The target was the HTH crp-type domain of the Escherichia coli fumarate and nitrate reduction regulatory protein.

Target sequence: KNAEERLAAFIYNLSRRFAQRGFSPREFRLTMTRGDIGNYLGLTVETISRLLGRFQKSGMLAVKGKYITIENND

Starting antibody Fv (VH and VL, each numbered sequentially): VH: QVQLVQSGAEVKKPGASVKVSCKAFGYAFFLLNVHWVRQAPGQGLEWVGWIRLLDGDTRYAQKFQGRVTMTRDTSISTAYMELSRLRSDDTAVYYCARQNFLNPYFGRFYWGQGTMVTVSS VL: DIQMTQSPSSVSASVGDRVTIACQASQSISYNLNWYQQRPGKAPQLLIYKATSLKSGVPSRFSGSGSGTDFTLTINSLQPEDFATYYCQQYYGSSVTFGGGTKLEIK

Predicted starting complex, target first:
Amino acid sequence: KNAEERLAAFIYNLSRRFAQRGFSPREFRLTMTRGDIGNYLGLTVETISRLLGRFQKSGMLAVKGKYITIENND
Amino acid sequence: QVQLVQSGAEVKKPGASVKVSCKAFGYAFFLLNVHWVRQAPGQGLEWVGWIRLLDGDTRYAQKFQGRVTMTRDTSISTAYMELSRLRSDDTAVYYCARQNFLNPYFGRFYWGQGTMVTVSS
Amino acid sequence: DIQMTQSPSSVSASVGDRVTIACQASQSISYNLNWYQQRPGKAPQLLIYKATSLKSGVPSRFSGSGSGTDFTLTINSLQPEDFATYYCQQYYGSSVTFGGGTKLEIK
């Protein structure tokens, strides 16, 4: 899996875990820093930030502070 | 955003198979879940199943188990639905529909234009 | 699978009327319900998501209400373009189910 696929899978699995615990799968707070995510995925902070930016530009999610919102309105 | 364009109408005989394609235009193909929904003439909407494009995992409605296969080819941004052992009551418009970002919890569908499949003797 | 019971199956109404369409789920689906409008020969179009949230660009005469098992789509002051078929759709869990549809016809 390439870097984009690894980050996407990570975010998807996090969303699922929130749903399983009764929290929102659509809007949730990251408990890991970019550095923590990078260590887990084998990616640099710069790569994670760039990929999140691309996901946002595509309209698939929004990142605001530590919060991710999946499926922005239109 | 990501737009879906489906293959053209098909006419098939009973017992044959049909494979409908759904091409996604836009950046985020692998981030989508693609659902297939059909509608017989004058009837309501019937969910066939879905495929997670990231890894190809699928779920089919029980009615279609054993007759439907959903696949994807990421190199050409295309999802497929193949329905085998066709019967006349499989005549319907078949829609592909996407959800953003691999998350089935939203259920918001963005629809393709539909593909008419006619099954007749 | 979660069954969705939609009523009425058809309704005749006049321009300016208020119409209410109901959808009932066989188990609680919280707010995981969408409403679609479908014109003949066209793909369904989203009207309401999360039971009550109006999709951008949809006229304010459309509203959705309910949660759990009982949901309602309301159209205030019907317009000629509103004569179409309406579907509810649940998205709770790993499968999707549509209601049977409500055909809204001009009286």
């Amino acid at each position: 899996k390439n870097a984009e696929e690894r980050l996407a899978a990570f975010i998807y699995n996090l969303s699922r875990r929130f749903a399983q615990r009764g929290f929102s799968p659509r809007e949730f707070r990251l408990t890991m820093t970019r550095g923590d995510i990078g260590n887990y995925l084998g990616l640099t902070v710069e790569t994670i930030s760039r990929l999140l930016g691309r996901f946002q530009k595509s309209g698939m999610l929004a990142v605001k502070g530590k919060y991710i919102t999946i499926e922005n309105n239109d | 955003q990501v737009q879906l364009v489906q293959s053209g109408a098909e006419v098939k005989k009973p017992g044959a198979s049909v494979k409908v394609s759904c091409k996604a235009f836009g950046y985020a193909f692998f981030l989508l879940n693609v659902h297939w929904v059909r509608q017989a003439p004058g009837q309501g909407l019937e969910w066939v199943g879905w495929i997670r494009l990231l890894d190809g995992d699928t779920r089919y409605a029980q009615k279609f188990q054993g007759r439907v296969t959903m696949t994807r080819d990421t190199s050409i941004s295309t999802a497929y639905m193949e329905l085998s052992r066709l019967r006349s009551d499989d005549t319907a418009v078949y829609y592909c529909a996407r959800q953003n970002f691999l998350n089935p919890y939203f259920g918001r569908f963005y629809w393709g234009q539909g593909t008419m499949v006619t099954v007749s003797s | 699978d979660i069954q969705m019971t939609q009523s009425p199956s058809s309704v005749s109404a006049s321009v300016g009327d208020r119409v209410t369409i109901a959808c009932q789920a066989s188990q609680s689906i919280s707010y995981n319900l969408n409403w679609y409008q479908q014109r003949p020969g066209k793909a369904p179009q989203l009207l309401i998501y999360k039971a009550t949230s109006l999709k951008s660009g949809v006229p304010s005469r459309f509203s959705g209400s309910g949660s759990g098992t009982d949901f309602t789509l309301t159209i205030n002051s019907l317009q000629p373009e509103d004569f179409a078929t309406y579907y509810c759709q649940q998205y709770y869990g790993s499968s999707v189910t549509f209601g049977g549809g409500t055909k809204l016809e001009i009286k």

All structures and binding outcomes below were computed, not measured.

## Variant 1: VH F30R and L102T

With VH F30R in CDR-H1 and VH L102T in CDR-H3, predicted affinity decreased relative to the starting design. Neither antibody had a reliable pose, so contacts could not explain the difference. The starting sequence remained the working design.

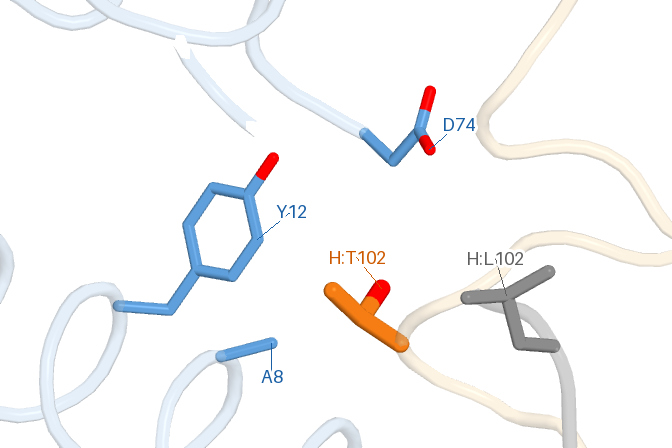
VH L102T near target A8, Y12 and D74, with the old binder laid onto the new pose (old side chain gray, new orange, target residues blue). Only one of the repeated predictions is pictured each time, with dashes for its possible hydrogen bonds; the text counts only contacts that most of the models share.

## Variant 2: VL K55T

VL K55T, in CDR-L2, was predicted to be unfavorable for binding. It removed a positive charge, but the complex was too uncertain with either residue to show a partner for it. Lysine stayed.

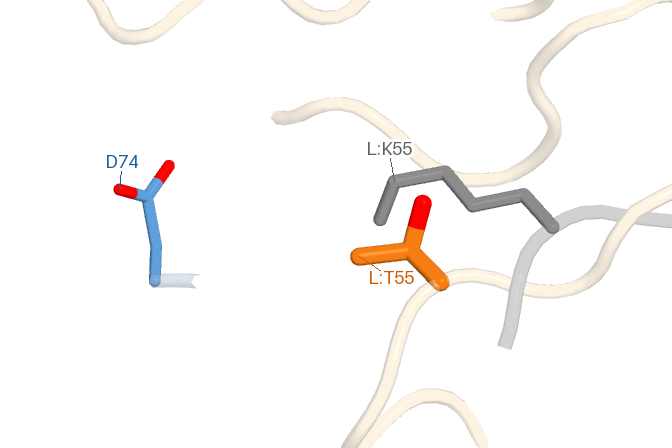
VL K55T with target D74.

## Variant 3: VH R108N

Our model suggested that VH R108N, in CDR-H3, hindered recognition of the target. Trading a long cation for a short, neutral amide left the pose unresolved, and the substitution was dropped.

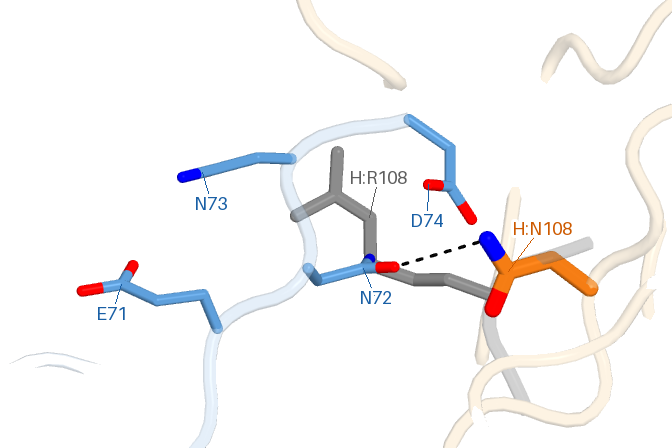
VH R108N with target E71, N72, N73 and D74.

## Variant 4: VH F30Y

Against the working design, VH F30Y won on predicted affinity. A credible pose emerged, with this CDR-H1 tyrosine against the target's helical E4 and E5. Its hydroxyl probably made the ring a better neighbor for that acidic surface, although no specific hydrogen bond appeared. VH Y30 entered the working design.

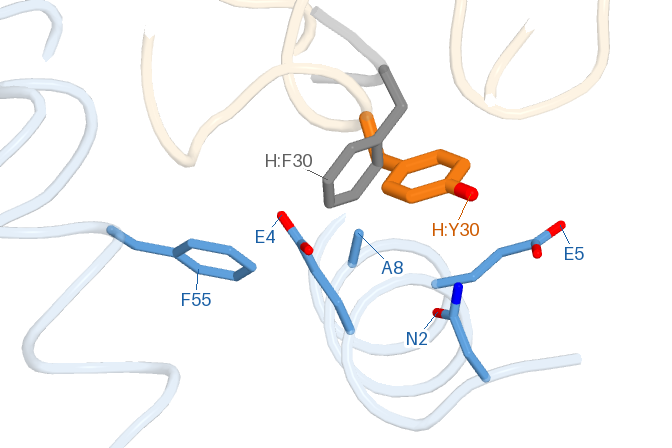
VH F30Y with target N2, E4, E5, A8 and F55.

## Variant 5: VH N100S

With VH N100S in CDR-H3, predicted affinity decreased sharply. The asparagine had hydrogen-bonded to the backbone of target M60 and rested against target M60 and N72. Serine, perhaps too short to do the same, gave no dependable pose and was not kept.

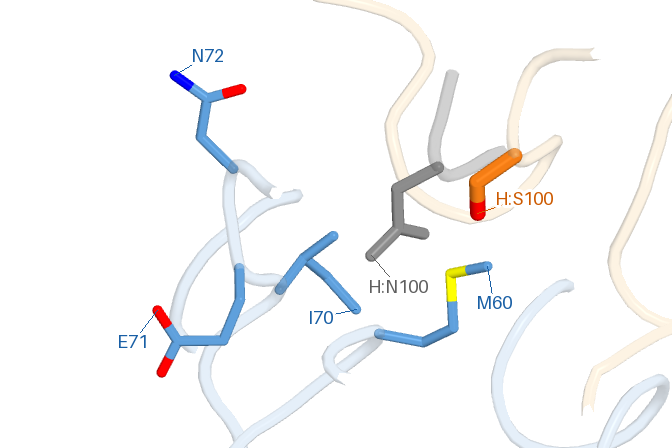
VH N100S with target M60, I70, E71 and N72.

## Variant 6: VH Y105H

VH Y105H, in CDR-H3, was computed to be unfavorable for binding. Tyrosine had lain against target A19 and P25, whereas histidine left the pose uncertain. The smaller, more polar ring may have suited those nonpolar residues less well. Tyrosine was retained.

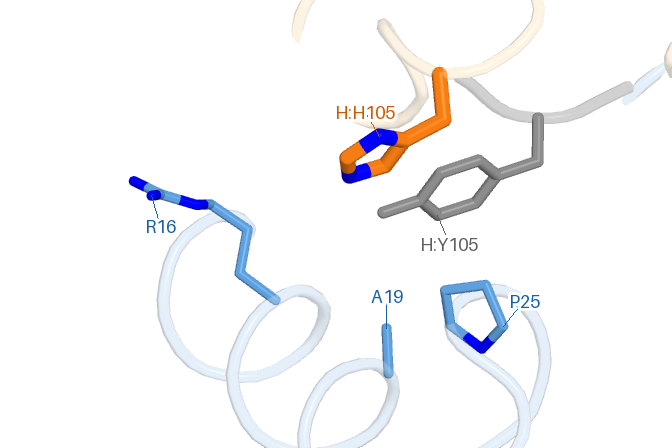
VH Y105H with target R16, A19 and P25.

## Variant 7: VH N103S

Our model suggested that VH N103S greatly hindered recognition. This CDR-H3 asparagine had contacted the target's loop residue N72, and with serine the antibody could not be placed reliably. The amide may have supported that contact or the shape of CDR-H3, and it stayed.

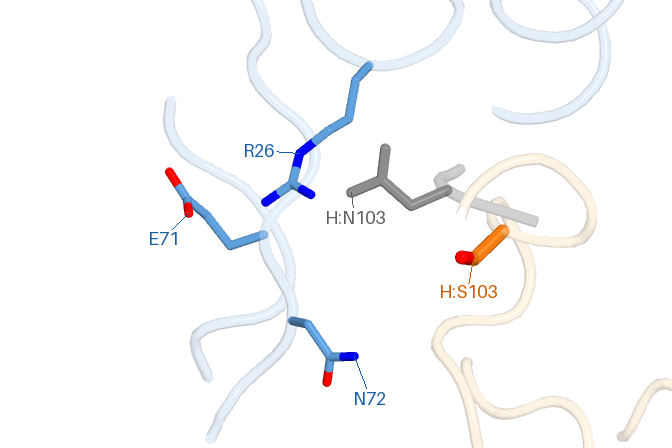
VH N103S with target R26, E71 and N72.

## Variant 8: VH Y27Q

Against the working design, VH Y27Q lost heavily on predicted affinity. The CDR-H1 tyrosine had leaned on the target's helical R54, while glutamine yielded no settled pose. An aromatic ring probably offered arginine a broader surface than a flexible amide could. The variant was set aside.

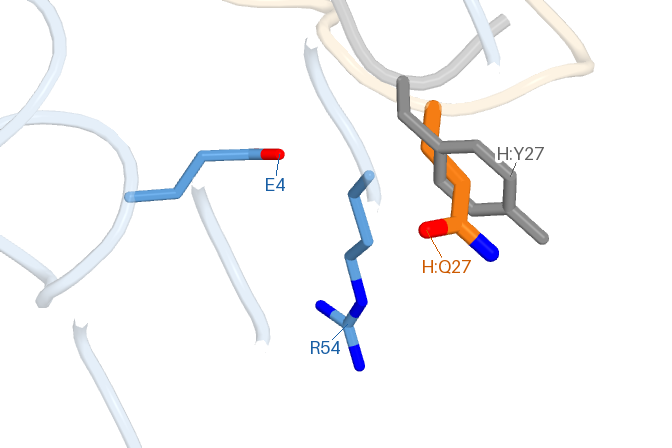
VH Y27Q with target E4 and R54.

## Variant 9: VH Y30E and N103Q

With VH Y30E and N103Q together, modelled affinity fell far below that of the working design. VH Y30 had contacted target E4 and E5, and VH N103 target N72, but the new pose was unreliable. Glutamate may have been repelled by the acidic helix, or glutamine may have fitted poorly in CDR-H3. Their effects could not be separated, and neither was kept.

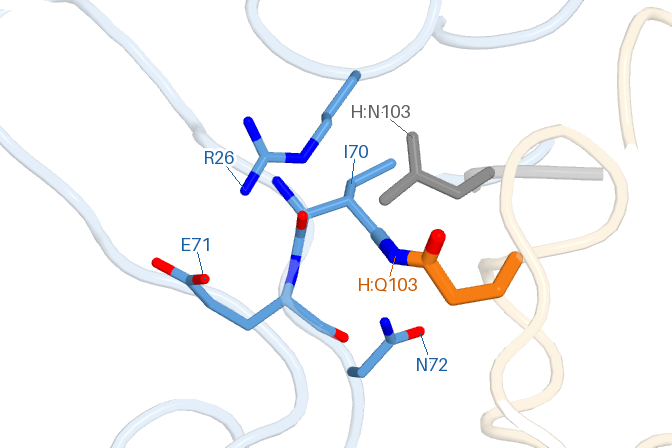
VH N103Q with target R26, I70, E71 and N72.

## Variant 10: VH Y30L and R108I

VH Y30L with R108I was predicted to be unfavorable for binding. VH R108 had touched target D74 while lying near the like-charged target R26. Any relief of that repulsion came with the removal of the tyrosine beside target E4 and E5. The pose became uncertain, neither substitution could be singled out, and both were dropped.

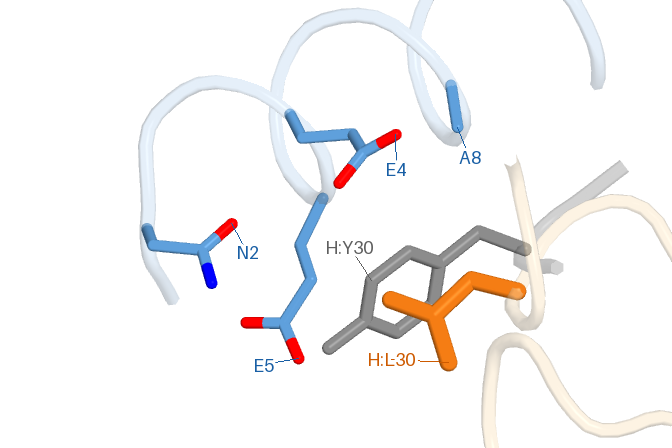
VH Y30L with target N2, E4, E5 and A8.

## Variant 11: VH L31M

Our model suggested that VH L31M, in CDR-H1, greatly enhanced recognition. Leucine had contacted target A8, F55 and M60. Methionine kept target F55 and M60 and exchanged A8 for the strand residue L61. Its longer, unbranched side chain probably reached further into this hydrophobic patch. Although VH N100 lost its packing against target N72, VH M31 joined the working design.

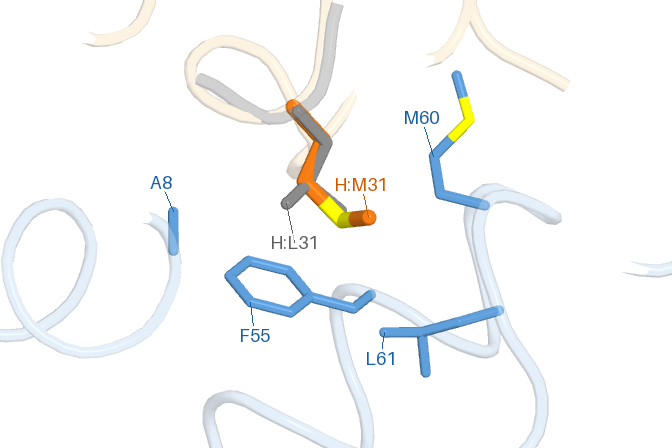
VH L31M with target A8, F55, M60 and L61.

## Variant 12: VH Q99A

Against the working design, VH Q99A lost by a wide margin on predicted affinity. Neither residue at this CDR-H3 position touched the target consistently. Nearby, VH L102 shifted from target L61 to Y12, and VH R108 gained packing against target N73 and a hydrogen bond to its backbone. These changes suggested a rearranged loop but did not explain the loss. The working design was unchanged.

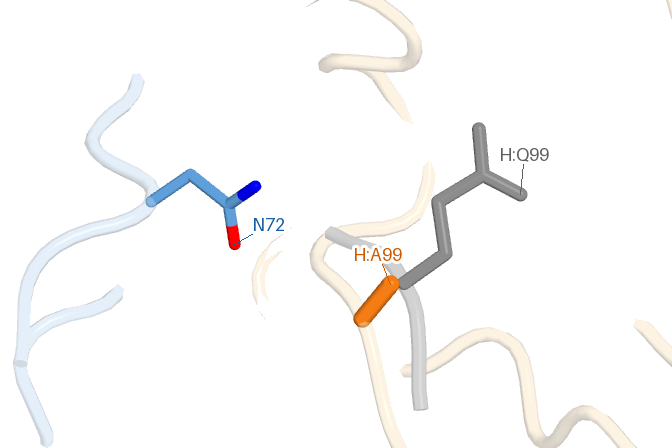
VH Q99A with target N72.

## Variant 13: VH N100S

With VH N100S, now alongside VH M31, predicted affinity again decreased sharply. Asparagine's packing against target M60 and hydrogen bond to its backbone gave way to glancing contacts with target M60 and D74, consistent with serine's shorter reach. New packing of VH Y110 against target D74 apparently did not compensate, so asparagine stayed.

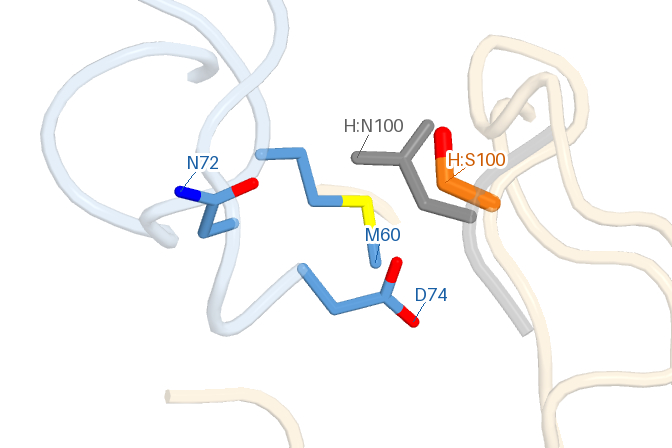
VH N100S with target M60, N72 and D74.

## Variant 14: VH Y27T and L54G

VH Y27T with L54G was predicted to be strongly unfavorable for binding. VH Y27 had met target R54, and VH L54, in CDR-H2, had covered the target's helical A8, A9 and Y12. No trustworthy pose remained. Both substitutions removed packing surface, so either could have been responsible, and neither was carried forward.

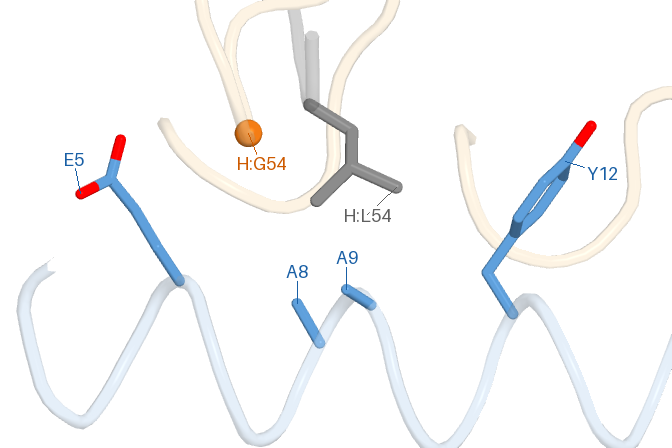
VH L54G with target E5, A8, A9 and Y12.

## Variant 15: VH F106D

Our model suggested that VH F106D, in CDR-H3, severely hindered recognition. Phenylalanine had only grazed target R26, whereas aspartate packed against target N72 and hydrogen-bonded to it. VH N100 gained contact with target N72 and a hydrogen bond to the backbone of target E71. However, VH F101 lost target A8, and VH L102 moved from target L61 to Y12. The polar gains may not have repaid the disturbed packing in this loop context. The variant was not adopted.

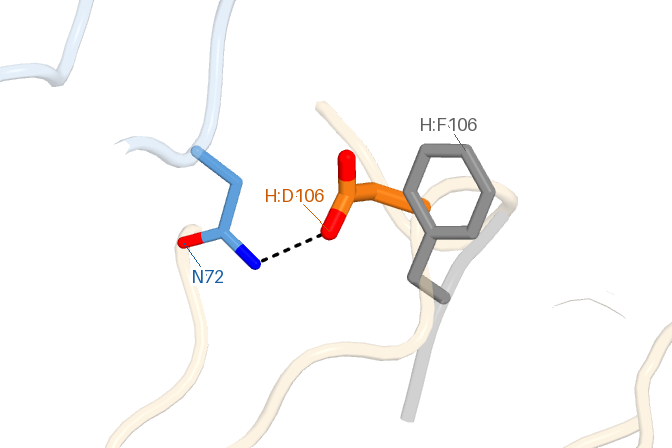
VH F106D with target N72, the old binder laid onto the new pose.

## Variant 16: VH Q99A and F106D

Against the working design, the variant combining VH Q99A and F106D won on predicted affinity, although each substitution alone had lost heavily. VH A99 brushed target N72, where glutamine had made no steady contact. VH D106 again replaced a faint contact with target R26 by packing against and hydrogen-bonding to target N72.

VH N100 gave up target M60, including the backbone hydrogen bond, and packed against target I70. VH R98 gained a hydrogen bond to the backbone of target N73, VH Q1 reached target D74, and VH F101 lost target A8. The small alanine may have let CDR-H3 settle into an arrangement that suited the aspartate. Both substitutions were kept.

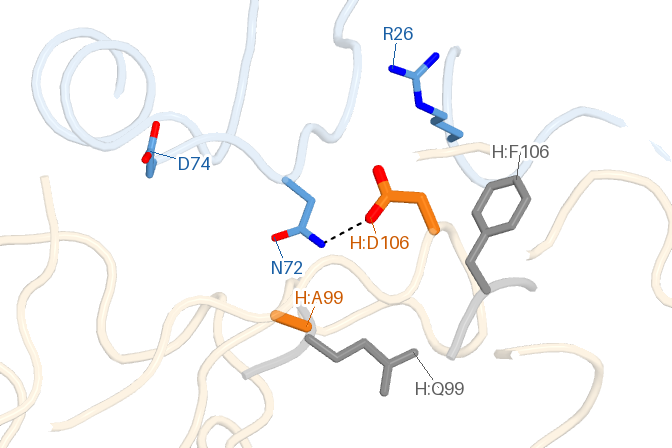
VH F106D and Q99A with target R26, N72 and D74.

## What the predictions favored

The best design carried VH F30Y, L31M, Q99A and F106D. It had a confidently modelled interface and was predicted to bind far better than the start.

Final sequence: VH: QVQLVQSGAEVKKPGASVKVSCKAFGYAFYMLNVHWVRQAPGQGLEWVGWIRLLDGDTRYAQKFQGRVTMTRDTSISTAYMELSRLRSDDTAVYYCARANFLNPYDGRFYWGQGTMVTVSS VL: DIQMTQSPSSVSASVGDRVTIACQASQSISYNLNWYQQRPGKAPQLLIYKATSLKSGVPSRFSGSGSGTDFTLTINSLQPEDFATYYCQQYYGSSVTFGGGTKLEIK

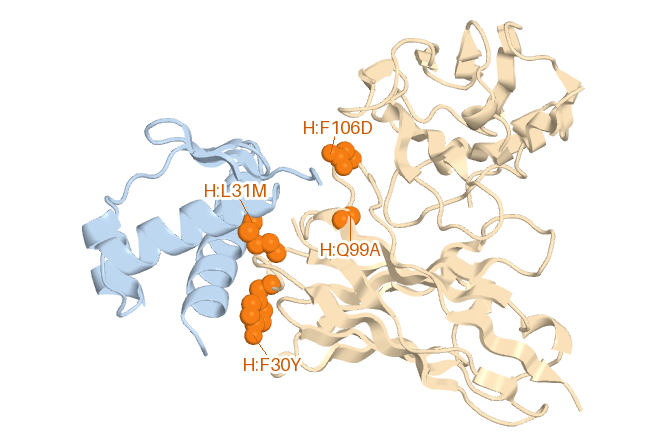
The whole final complex, with the target pale blue, the binder pale orange and side chains that differ from the start as orange spheres.

On the target's helices and the adjoining hydrophobic patch, the predictions favored aromatic and nonpolar side chains. These were tyrosine at VH 30 against target E4 and E5, tyrosine at VH 27 against target R54, and a flexible methionine at VH 31 against target F55, M60 and L61. In the final model, VH L54 covered target A8, A9 and Y12, VH F101 and L102 met target Y12 and I70, and VH R52 hydrogen-bonded to target Y12.

Along the target loop from E71 to D74, they favored polar partners. VH N100 hydrogen-bonded to the backbone of target E71, VH D106 to target N72, and VH R108 to target N72 and N73. VH Y110 lay along the same loop, and VL K55 formed a salt bridge with target D74.

The predictions argued against serine at VH 100 or 103, glutamine at VH 27, histidine at VH 105, and short neutral replacements for VH R108 or VL K55. They favored alanine at VH 99 and aspartate at VH 106 only as a pair, since either alone added hydrogen bonds yet sharply lowered predicted affinity.